Residue replacements in a nanobody designed against a C-type lysozyme inhibitor domain

The target is a C-type lysozyme inhibitor domain-containing protein from a Gammaproteobacteria bacterium. The site lies mostly on β-strands, where aliphatic and hydroxyl-bearing side chains sit among lysines, arginines and a few acidic residues. The binder is a 119-residue nanobody (VHH), and each chain is numbered sequentially, without an antibody numbering scheme.

Target sequence: MSQIKKFFSLLLFYFTVIHTNSANELFVCTSMNQDNNTTDNWLLNNDNNTIEKSNTYSDDTLGGFKITKSDNKSLIWEKVTSKNRNTYVLDKNTMRQSITLLSISEDGKMTLDKRFFATCQSIKSSSVK

Starting nanobody: QVQLVESGGGLVQAGGSLRLSCAASGITLSTYFVGWYRQAPGKERELVAGIIVDFDYTYYADSVKGRFTISRDNAKNTVYLQMNSLKPEDTAVYYCAAFRLFSDDYKYWGQGTQVTVSS

The predicted pose of the binder on its target:
């Protein structure tokens, strides 16, 4: 009984340390200018430099994002298709996000469709640190 | 009170070059998204190139990639569009725009500068 509790305690600590060292980061971004409180979850994996949207039920909205800039000031990623270019800009100091939707015509013209704005929170694995 | 003033337009032969300038007063461009847009007669206004000055991030429409370069001079509060290898289809009125990066409250447009590329 007590040995099993010690084992689970060590396992939880081990998982916490492993997750912290993997440096996965969840950004929970809530719209600033909508009547509804639309929330998007973005999972950043620093091990392979990928980002994905993690709170949608539609498979066609989960993938295809590419990080285009990551430094101490900003994280910028986008999804580009033949018809759309969506760019996400996160200011790491203020945790504000802008989202720019561009439409791409058949002849390659880009036109601004809409902009959205959000405030994000960074959520990391619970830390024993 | 806020002004964006474009300059550097004109008539140029195909294959030539022009440099557009967008000088701002009343705002500091470094905290804005600054875009160059163009509009040909009877067409919709299209984004050509953009810069997020504070993050040193640029992007281009595919139709101008490799030919156009957006840049800035923060001391002059000015953004530039260097246009090389110009084609007749680049003929348009070119507009500078400055949008607040994280809100829709402030959007500023210049009055435009004509670029005409003859074959």
């Amino acid at each position: 009984m007590s040995q099993i509790k010690k084992f689970f305690s060590l396992l939880l600590f081990y998982f916490t340390v492993i997750h912290t060292n993997s440096a996965n980061e969840l950004f929970v971004c809530t719209s600033m200018n909508q009547d509804n409180n639309t929330t998007d979850n973005w999972l950043l994996n620093n091990d392979n430099n990928t980002i994905e949207k993690s709170n949608t039920y539609s498979d066609d909205t989960l993938g295809g994002f590419k990080i285009t800039k990551s430094d101490n000031k900003s994280l910028i990623w986008e999804k580009v298709t033949s018809k759309n270019r969506n760019t996400y800009v996160l200011d790491k100091n203020t945790m504000r996000q802008s989202i720019t939707l561009l439409s791409i015509s058949e002849d390659g013209k880009m036109t601004l469709d809409k902009r959205f704005f959000a405030t994000c929170q960074s959520i990391k694995s619970s830390s024993v640190k | 009170q806020v002004q964006l003033v474009e300059s550097g337009g004109g008539l140029v032969q195909a294959g030539g070059s022009l440099r557009l300038s967008c000088a701002a007063s009343g705002i500091t461009l470094s905290t804005y998204f600054v875009g160059w847009y163009r509009q040909a007669p009877g067409k919709e206004r299209e984004l050509v190139a953009g810069i997020i000055v504070d993050f040193d991030y640029t992007y281009y429409a595919d139709s101008v990639k490799g030919r156009f370069t957006i840049s800035r001079d923060n001391a002059k509060n000015t953004v530039y569009l260097q246009m090389n290898s110009l084609k007749p289809e680049d003929t348009a009125v070119y507009y500078c725009a400055a949008f607040r990066l994280f809100s829709d409250d402030y959007k500023y447009w210049g009055q435009g500068t004509q670029v005409t590329v003859s074959s």

All structures, and the effect of every sequence change, are computed rather than measured. Each candidate is made from and compared with the parent sequence, the best design up to that point. Replacements are always in the binder.

Candidate 1. The mutant carrying Y59E, F102Y and D104I has greatly diminished predicted binding. In the parent, CDR2 residue Y59 lies against target R85, L102 and M110. In CDR3, F102 touches target V89, D91 and R96 to S98, while D104 forms a salt bridge with target R115. The replacements remove a ring, add a hydroxyl and remove a charge, respectively. No reliable pose emerges, and their effects cannot be separated.

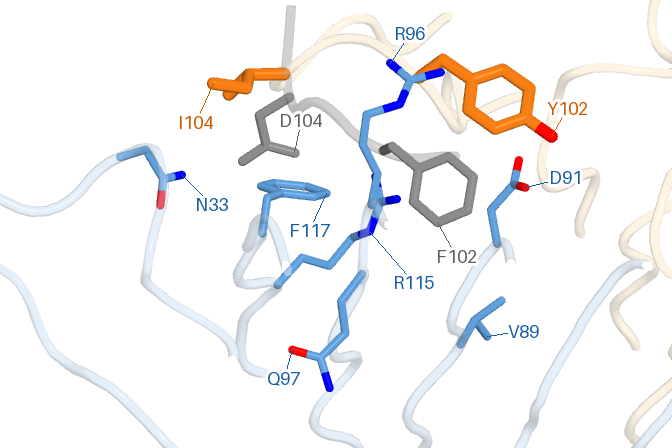
F102Y and D104I overlaid on the parent pose near target V89, R96, R115 and F117, with old side chains gray, new ones orange and target residues blue. In every panel, a dashed line is a polar contact in that particular model; the text goes by what most predictions agree on, which may be fewer bonds.

Candidate 2. Modelling of D104N alone indicates severely impaired binding. Asparagine is close to aspartate in size but is neutral, so it cannot keep the salt bridge with target R115. The complex has no dependable arrangement, which suggests that the starting design relies on this charge.

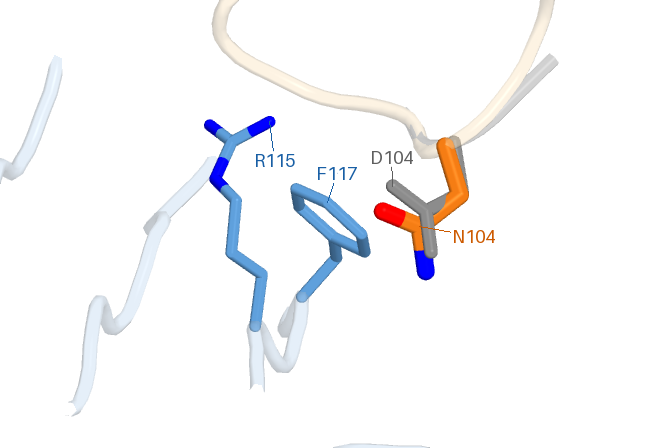
D104N with target R115 and F117.

Candidate 3. For the D54G, F99Y, R100K variant, the predicted affinity improves. In CDR2, D54 only grazes target K73, and G54 makes no stable contact. In CDR3, Y99 keeps the packing of F99 on target R115 and adds L112. K100 preserves a backbone hydrogen bond to R115 but no longer places a positive charge beside target R96. Elsewhere, binder Y57 gains contact with target E78 and T87, Y59 hydrogen-bonds to T87, and binder K65 is no longer close to target R85. Broader packing and less repulsion may both contribute, although no replacement is isolated. All three enter the parent sequence.

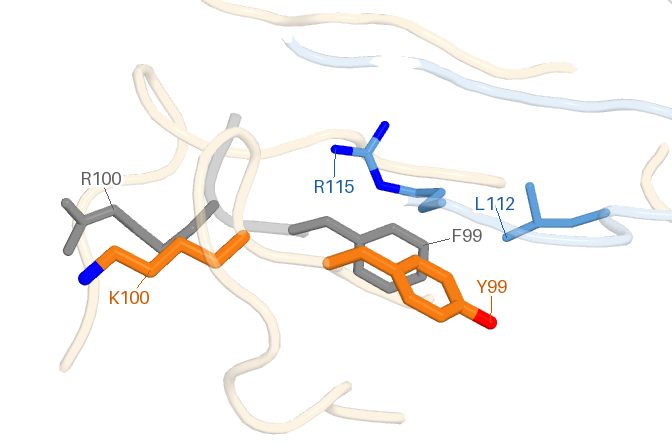
F99Y and R100K with target L112 and R115.

Candidate 4. According to the prediction, the Y59L, F102I, D104L variant binds far worse than the parent sequence. Aliphatic side chains replace two rings and a carboxylate. Leucine cannot make the hydrogen bond from Y59 to target T87, and the packing of F102 on target R96 to S98 and of D104 on F117 may also suffer. The pose is too uncertain to show which change matters.

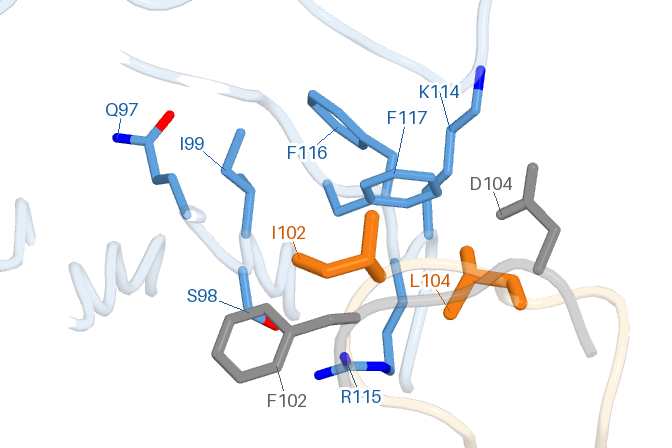
F102I and D104L overlaid on the parent pose near target Q97, S98, R115 and F117.

Candidate 5. With F102S in place, the binder is predicted to underperform the parent sequence by a wide margin. Serine offers little surface to cover target R96, Q97 and S98, where the phenyl ring rests, and no convincing complex forms. In this parent, CDR3 may depend on the ring to hold its position.

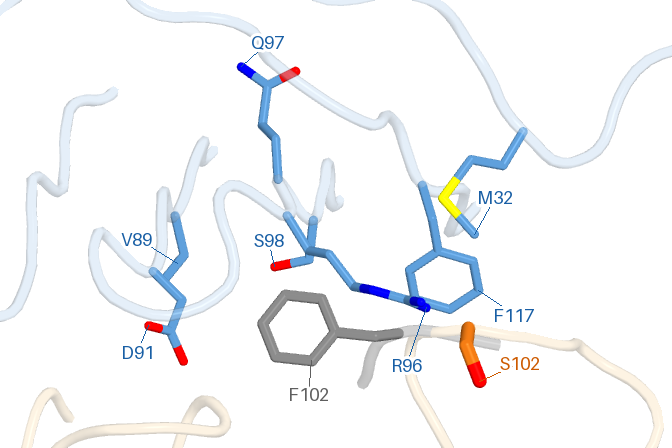
F102S with target V89, D91, R96, Q97 and S98.

Candidate 6. With I52F, Y57D and T58S in CDR2, the binder is expected to bind much less tightly. The parent's Y57 lies across target T68, I76, E78 and T87 and hydrogen-bonds to T68 and E78. Aspartate would give up that coverage and bring a negative charge near E78. This is a plausible cause, but I52, which brushes target V89, and T58, which makes a backbone hydrogen bond to R85, change too. No pose is well defined.

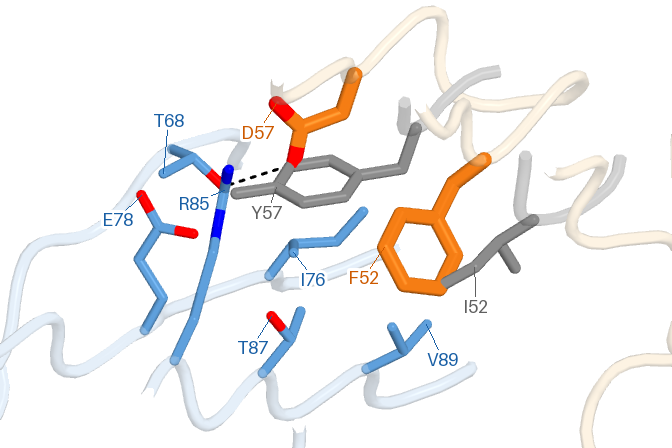
Y57D and I52F with target T68, I76, E78, T87 and V89.

Candidate 7. The Y99R mutant shows a large computed loss of binding. Y99 rests on target L112 and R115, and arginine would exchange its flat ring for a flexible cation beside target K114 and R115. The model finds no reliable placement, consistent with lost packing and added repulsion.

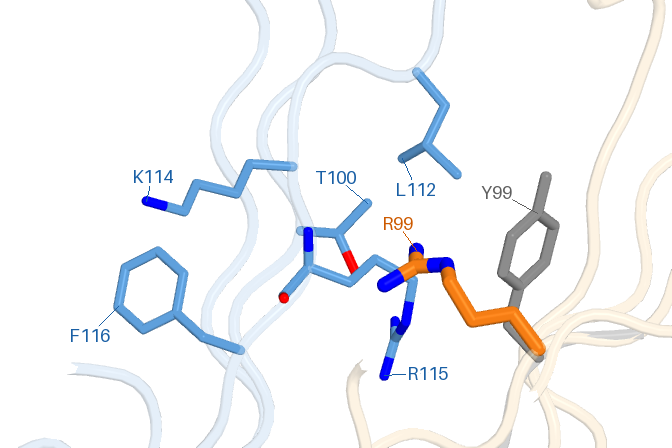
Y99R overlaid on the parent pose near target L112, K114 and R115.

Candidate 8. Modelling of F55N points to strongly impaired binding. F55 covers target S74, I76 and V89 and makes a backbone hydrogen bond to K69. Asparagine could in principle keep that bond, but it is small and polar, a poor partner for isoleucine and valine. The pose becomes uncertain, suggesting that this patch needs a large side chain with a nonpolar face.

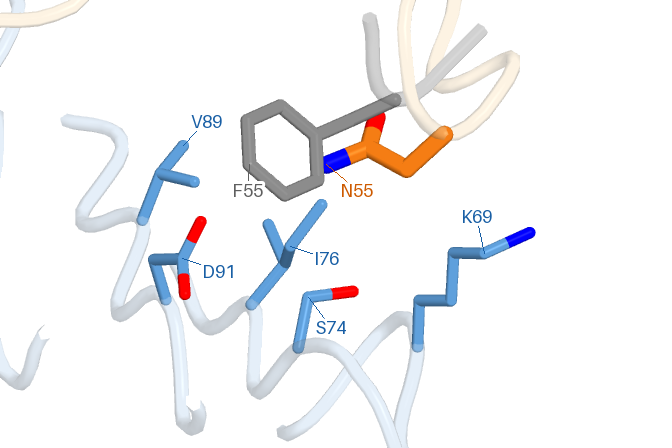
F55N with target K69, S74, I76 and V89.

Candidate 9. For the G54E, F55Y variant, the modelled affinity rises. E54 forms a salt bridge with target K73, where glycine has no lasting contact. Y55 still covers target S74, I76 and V89, also packs on K69 and K73, and hydrogen-bonds to D91, although the backbone bond to K69 is absent here. Binder Y57 trades contact with target T87 for K69. The pair appears to add polar partners while retaining the ring, and both replacements are carried forward with the credit shared.

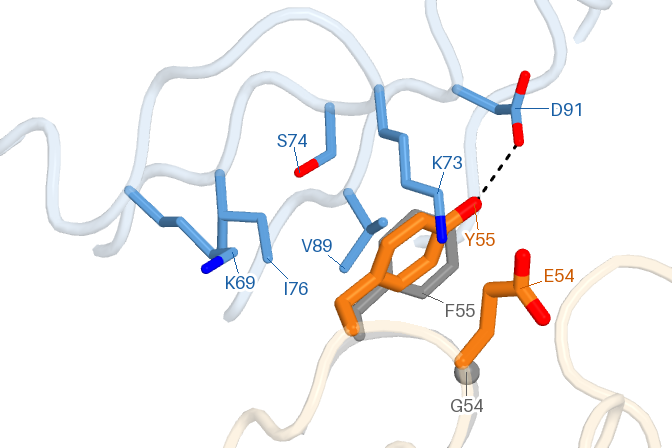
F55Y and G54E with target K69, K73, I76, V89 and D91.

Candidate 10. The L101G variant is predicted to bind better than the parent sequence. In CDR3, L101 packs on target S98 and makes backbone hydrogen bonds to S98 and R115, whereas G101 only skims R115. Meanwhile, F33 in CDR1 settles onto target T100, L112 and R115, framework L47 loses its contacts with target L102 and M110, and Y57 leaves K69. The local contacts do not explain the gain, but removing the side chain may let the binder reseat. G101 is retained.

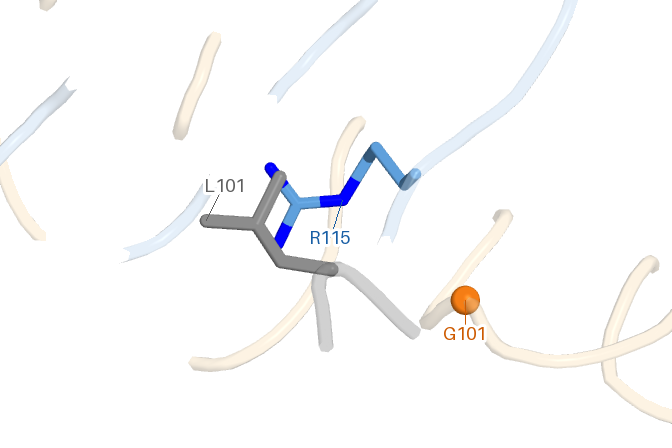
L101G with target R115, the parent binder being overlaid on the new pose.

Candidate 11. With F102G in place, the binder is predicted to outbind the parent sequence. In this parent, F102 no longer lies on target R96 to S98; it touches N33 and F117 and makes a backbone-to-backbone hydrogen bond with R115. Glycine keeps only that bond, and its flexibility may help the loop accommodate it. The contrast with F102S could reflect either the altered setting of the loop or conformations open only to glycine. G102 joins the parent sequence.

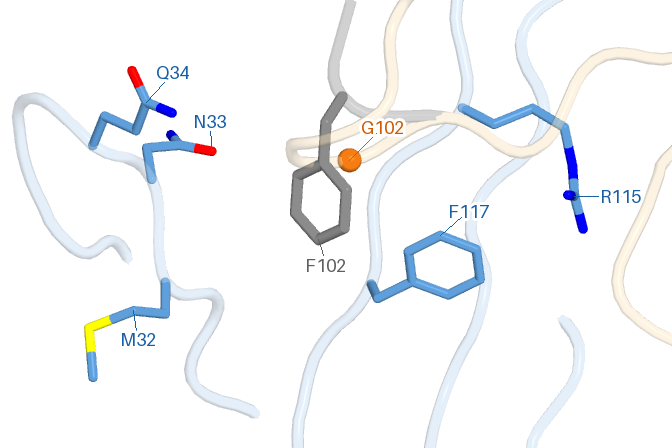
F102G with target N33, R115 and F117.

Candidate 12. With Y59S and Y99F, the binder is expected to bind less tightly. Y59 packs on target R85, T87 and L102 and hydrogen-bonds to T87, while the shorter serine scarcely reaches R85 and L102. F99 stays on target L112 and R115 but lacks the K114 contact of Y99 and its hydrogen bond to the R115 backbone. New contacts from binder L47 to target M110 and from I52 to T87 evidently do not compensate. Either replacement could account for the decline.

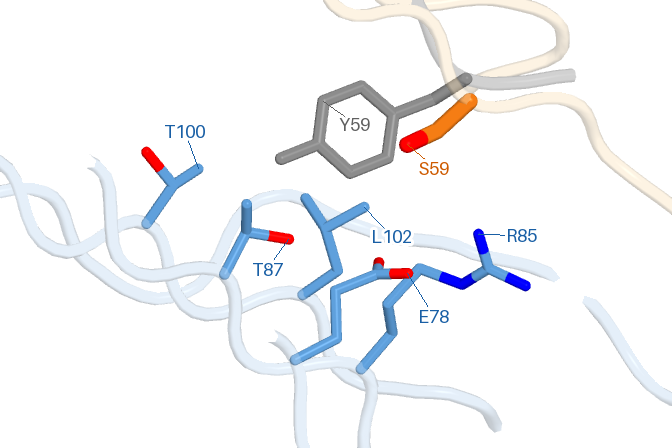
Y59S with target R85, T87 and L102.

Candidate 13. The mutant combining I52F, G101F and G102A has sharply diminished predicted binding and no credible pose. I52 lightly touches target T87, V89, T100 and R115, and the two glycines run alongside R115. Every replacement adds bulk, so crowding or a stiffer CDR3 is a reasonable inference, though the responsible position is unknown.

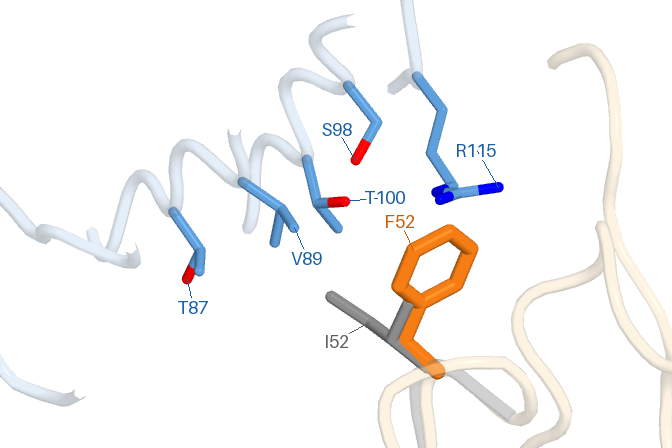
I52F overlaid on the parent pose near target T87, V89, T100 and R115.

Candidate 14. Modelling of F33Q, Y57R and G101P indicates heavily impaired binding. Glutamine removes the ring lying on target T100, L112 and R115. Arginine might pair with target E78 but lacks the tyrosine ring that spans T68, I76 and T87. Proline restricts the CDR3 backbone near R115. With no trustworthy pose, these explanations cannot be distinguished.

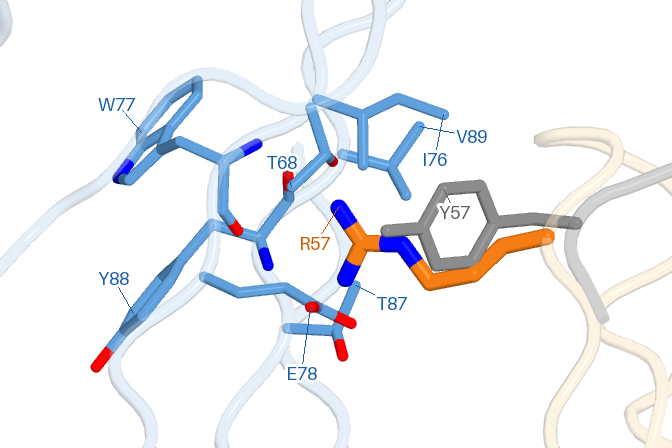
Y57R overlaid on the parent pose near target T68, I76, E78 and T87.

Candidate 15. For the D105S variant, the predicted affinity holds roughly steady. D105 in CDR3 forms a salt bridge with target K114, and serine makes no persistent contact. The bridge therefore seems to contribute little, perhaps because water competes for both charges. The parent sequence keeps D105.

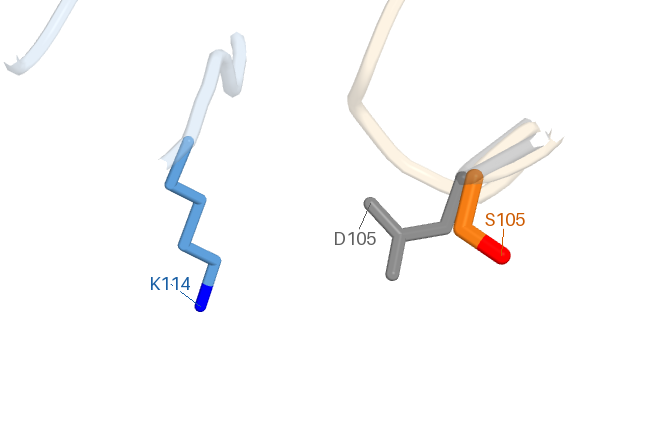
D105S with target K114.

The best design overall is candidate 11, which differs from the start by D54E, F55Y, F99Y, R100K, L101G and F102G. Its interface is modelled with confidence, and its predicted binding is far better than that of the starting nanobody.

Final nanobody: QVQLVESGGGLVQAGGSLRLSCAASGITLSTYFVGWYRQAPGKERELVAGIIVEYDYTYYADSVKGRFTISRDNAKNTVYLQMNSLKPEDTAVYYCAAYKGGSDDYKYWGQGTQVTVSS

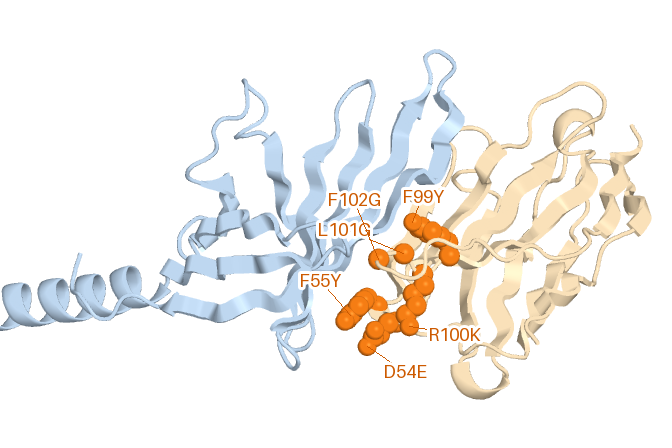
The final complex, with the target pale blue, the binder pale orange and side chains that differ from the start as orange spheres.

The predictions favor aromatic side chains spread over the target's strands, most of them also making hydrogen bonds. In CDR2, Y55 covers target V89 and bonds to D91, Y57 covers I76 and bonds to T68 and E78, and Y59 covers R85 and L102 and bonds to T87. Binder F33 and Y99 both pack on target L112 and R115. Single replacements support the need for a ring at binder positions 55 and 99, whereas the evidence at 33, 57 and 59 comes from contacts and combined changes.

In CDR3, the predictions favor glycines at 101 and 102, with K100 and G102 holding target R115 through backbone hydrogen bonds. Individual salt bridges are a less dependable guide. Binder D104 appears essential at the start yet has no notable contact in the final complex, and D105 appears dispensable. E54, retained together with Y55, ends up making a backbone hydrogen bond to target K73, with its charge near that of target D91.

The changes to avoid, on these predictions, are small or charged substitutes for the tyrosines, a positive charge at binder position 99, and probably added bulk at 52 or bulk and rigidity at the two glycines. As position 102 shows, a side chain that seems necessary in one parent sequence is worth reconsidering once its neighbors change.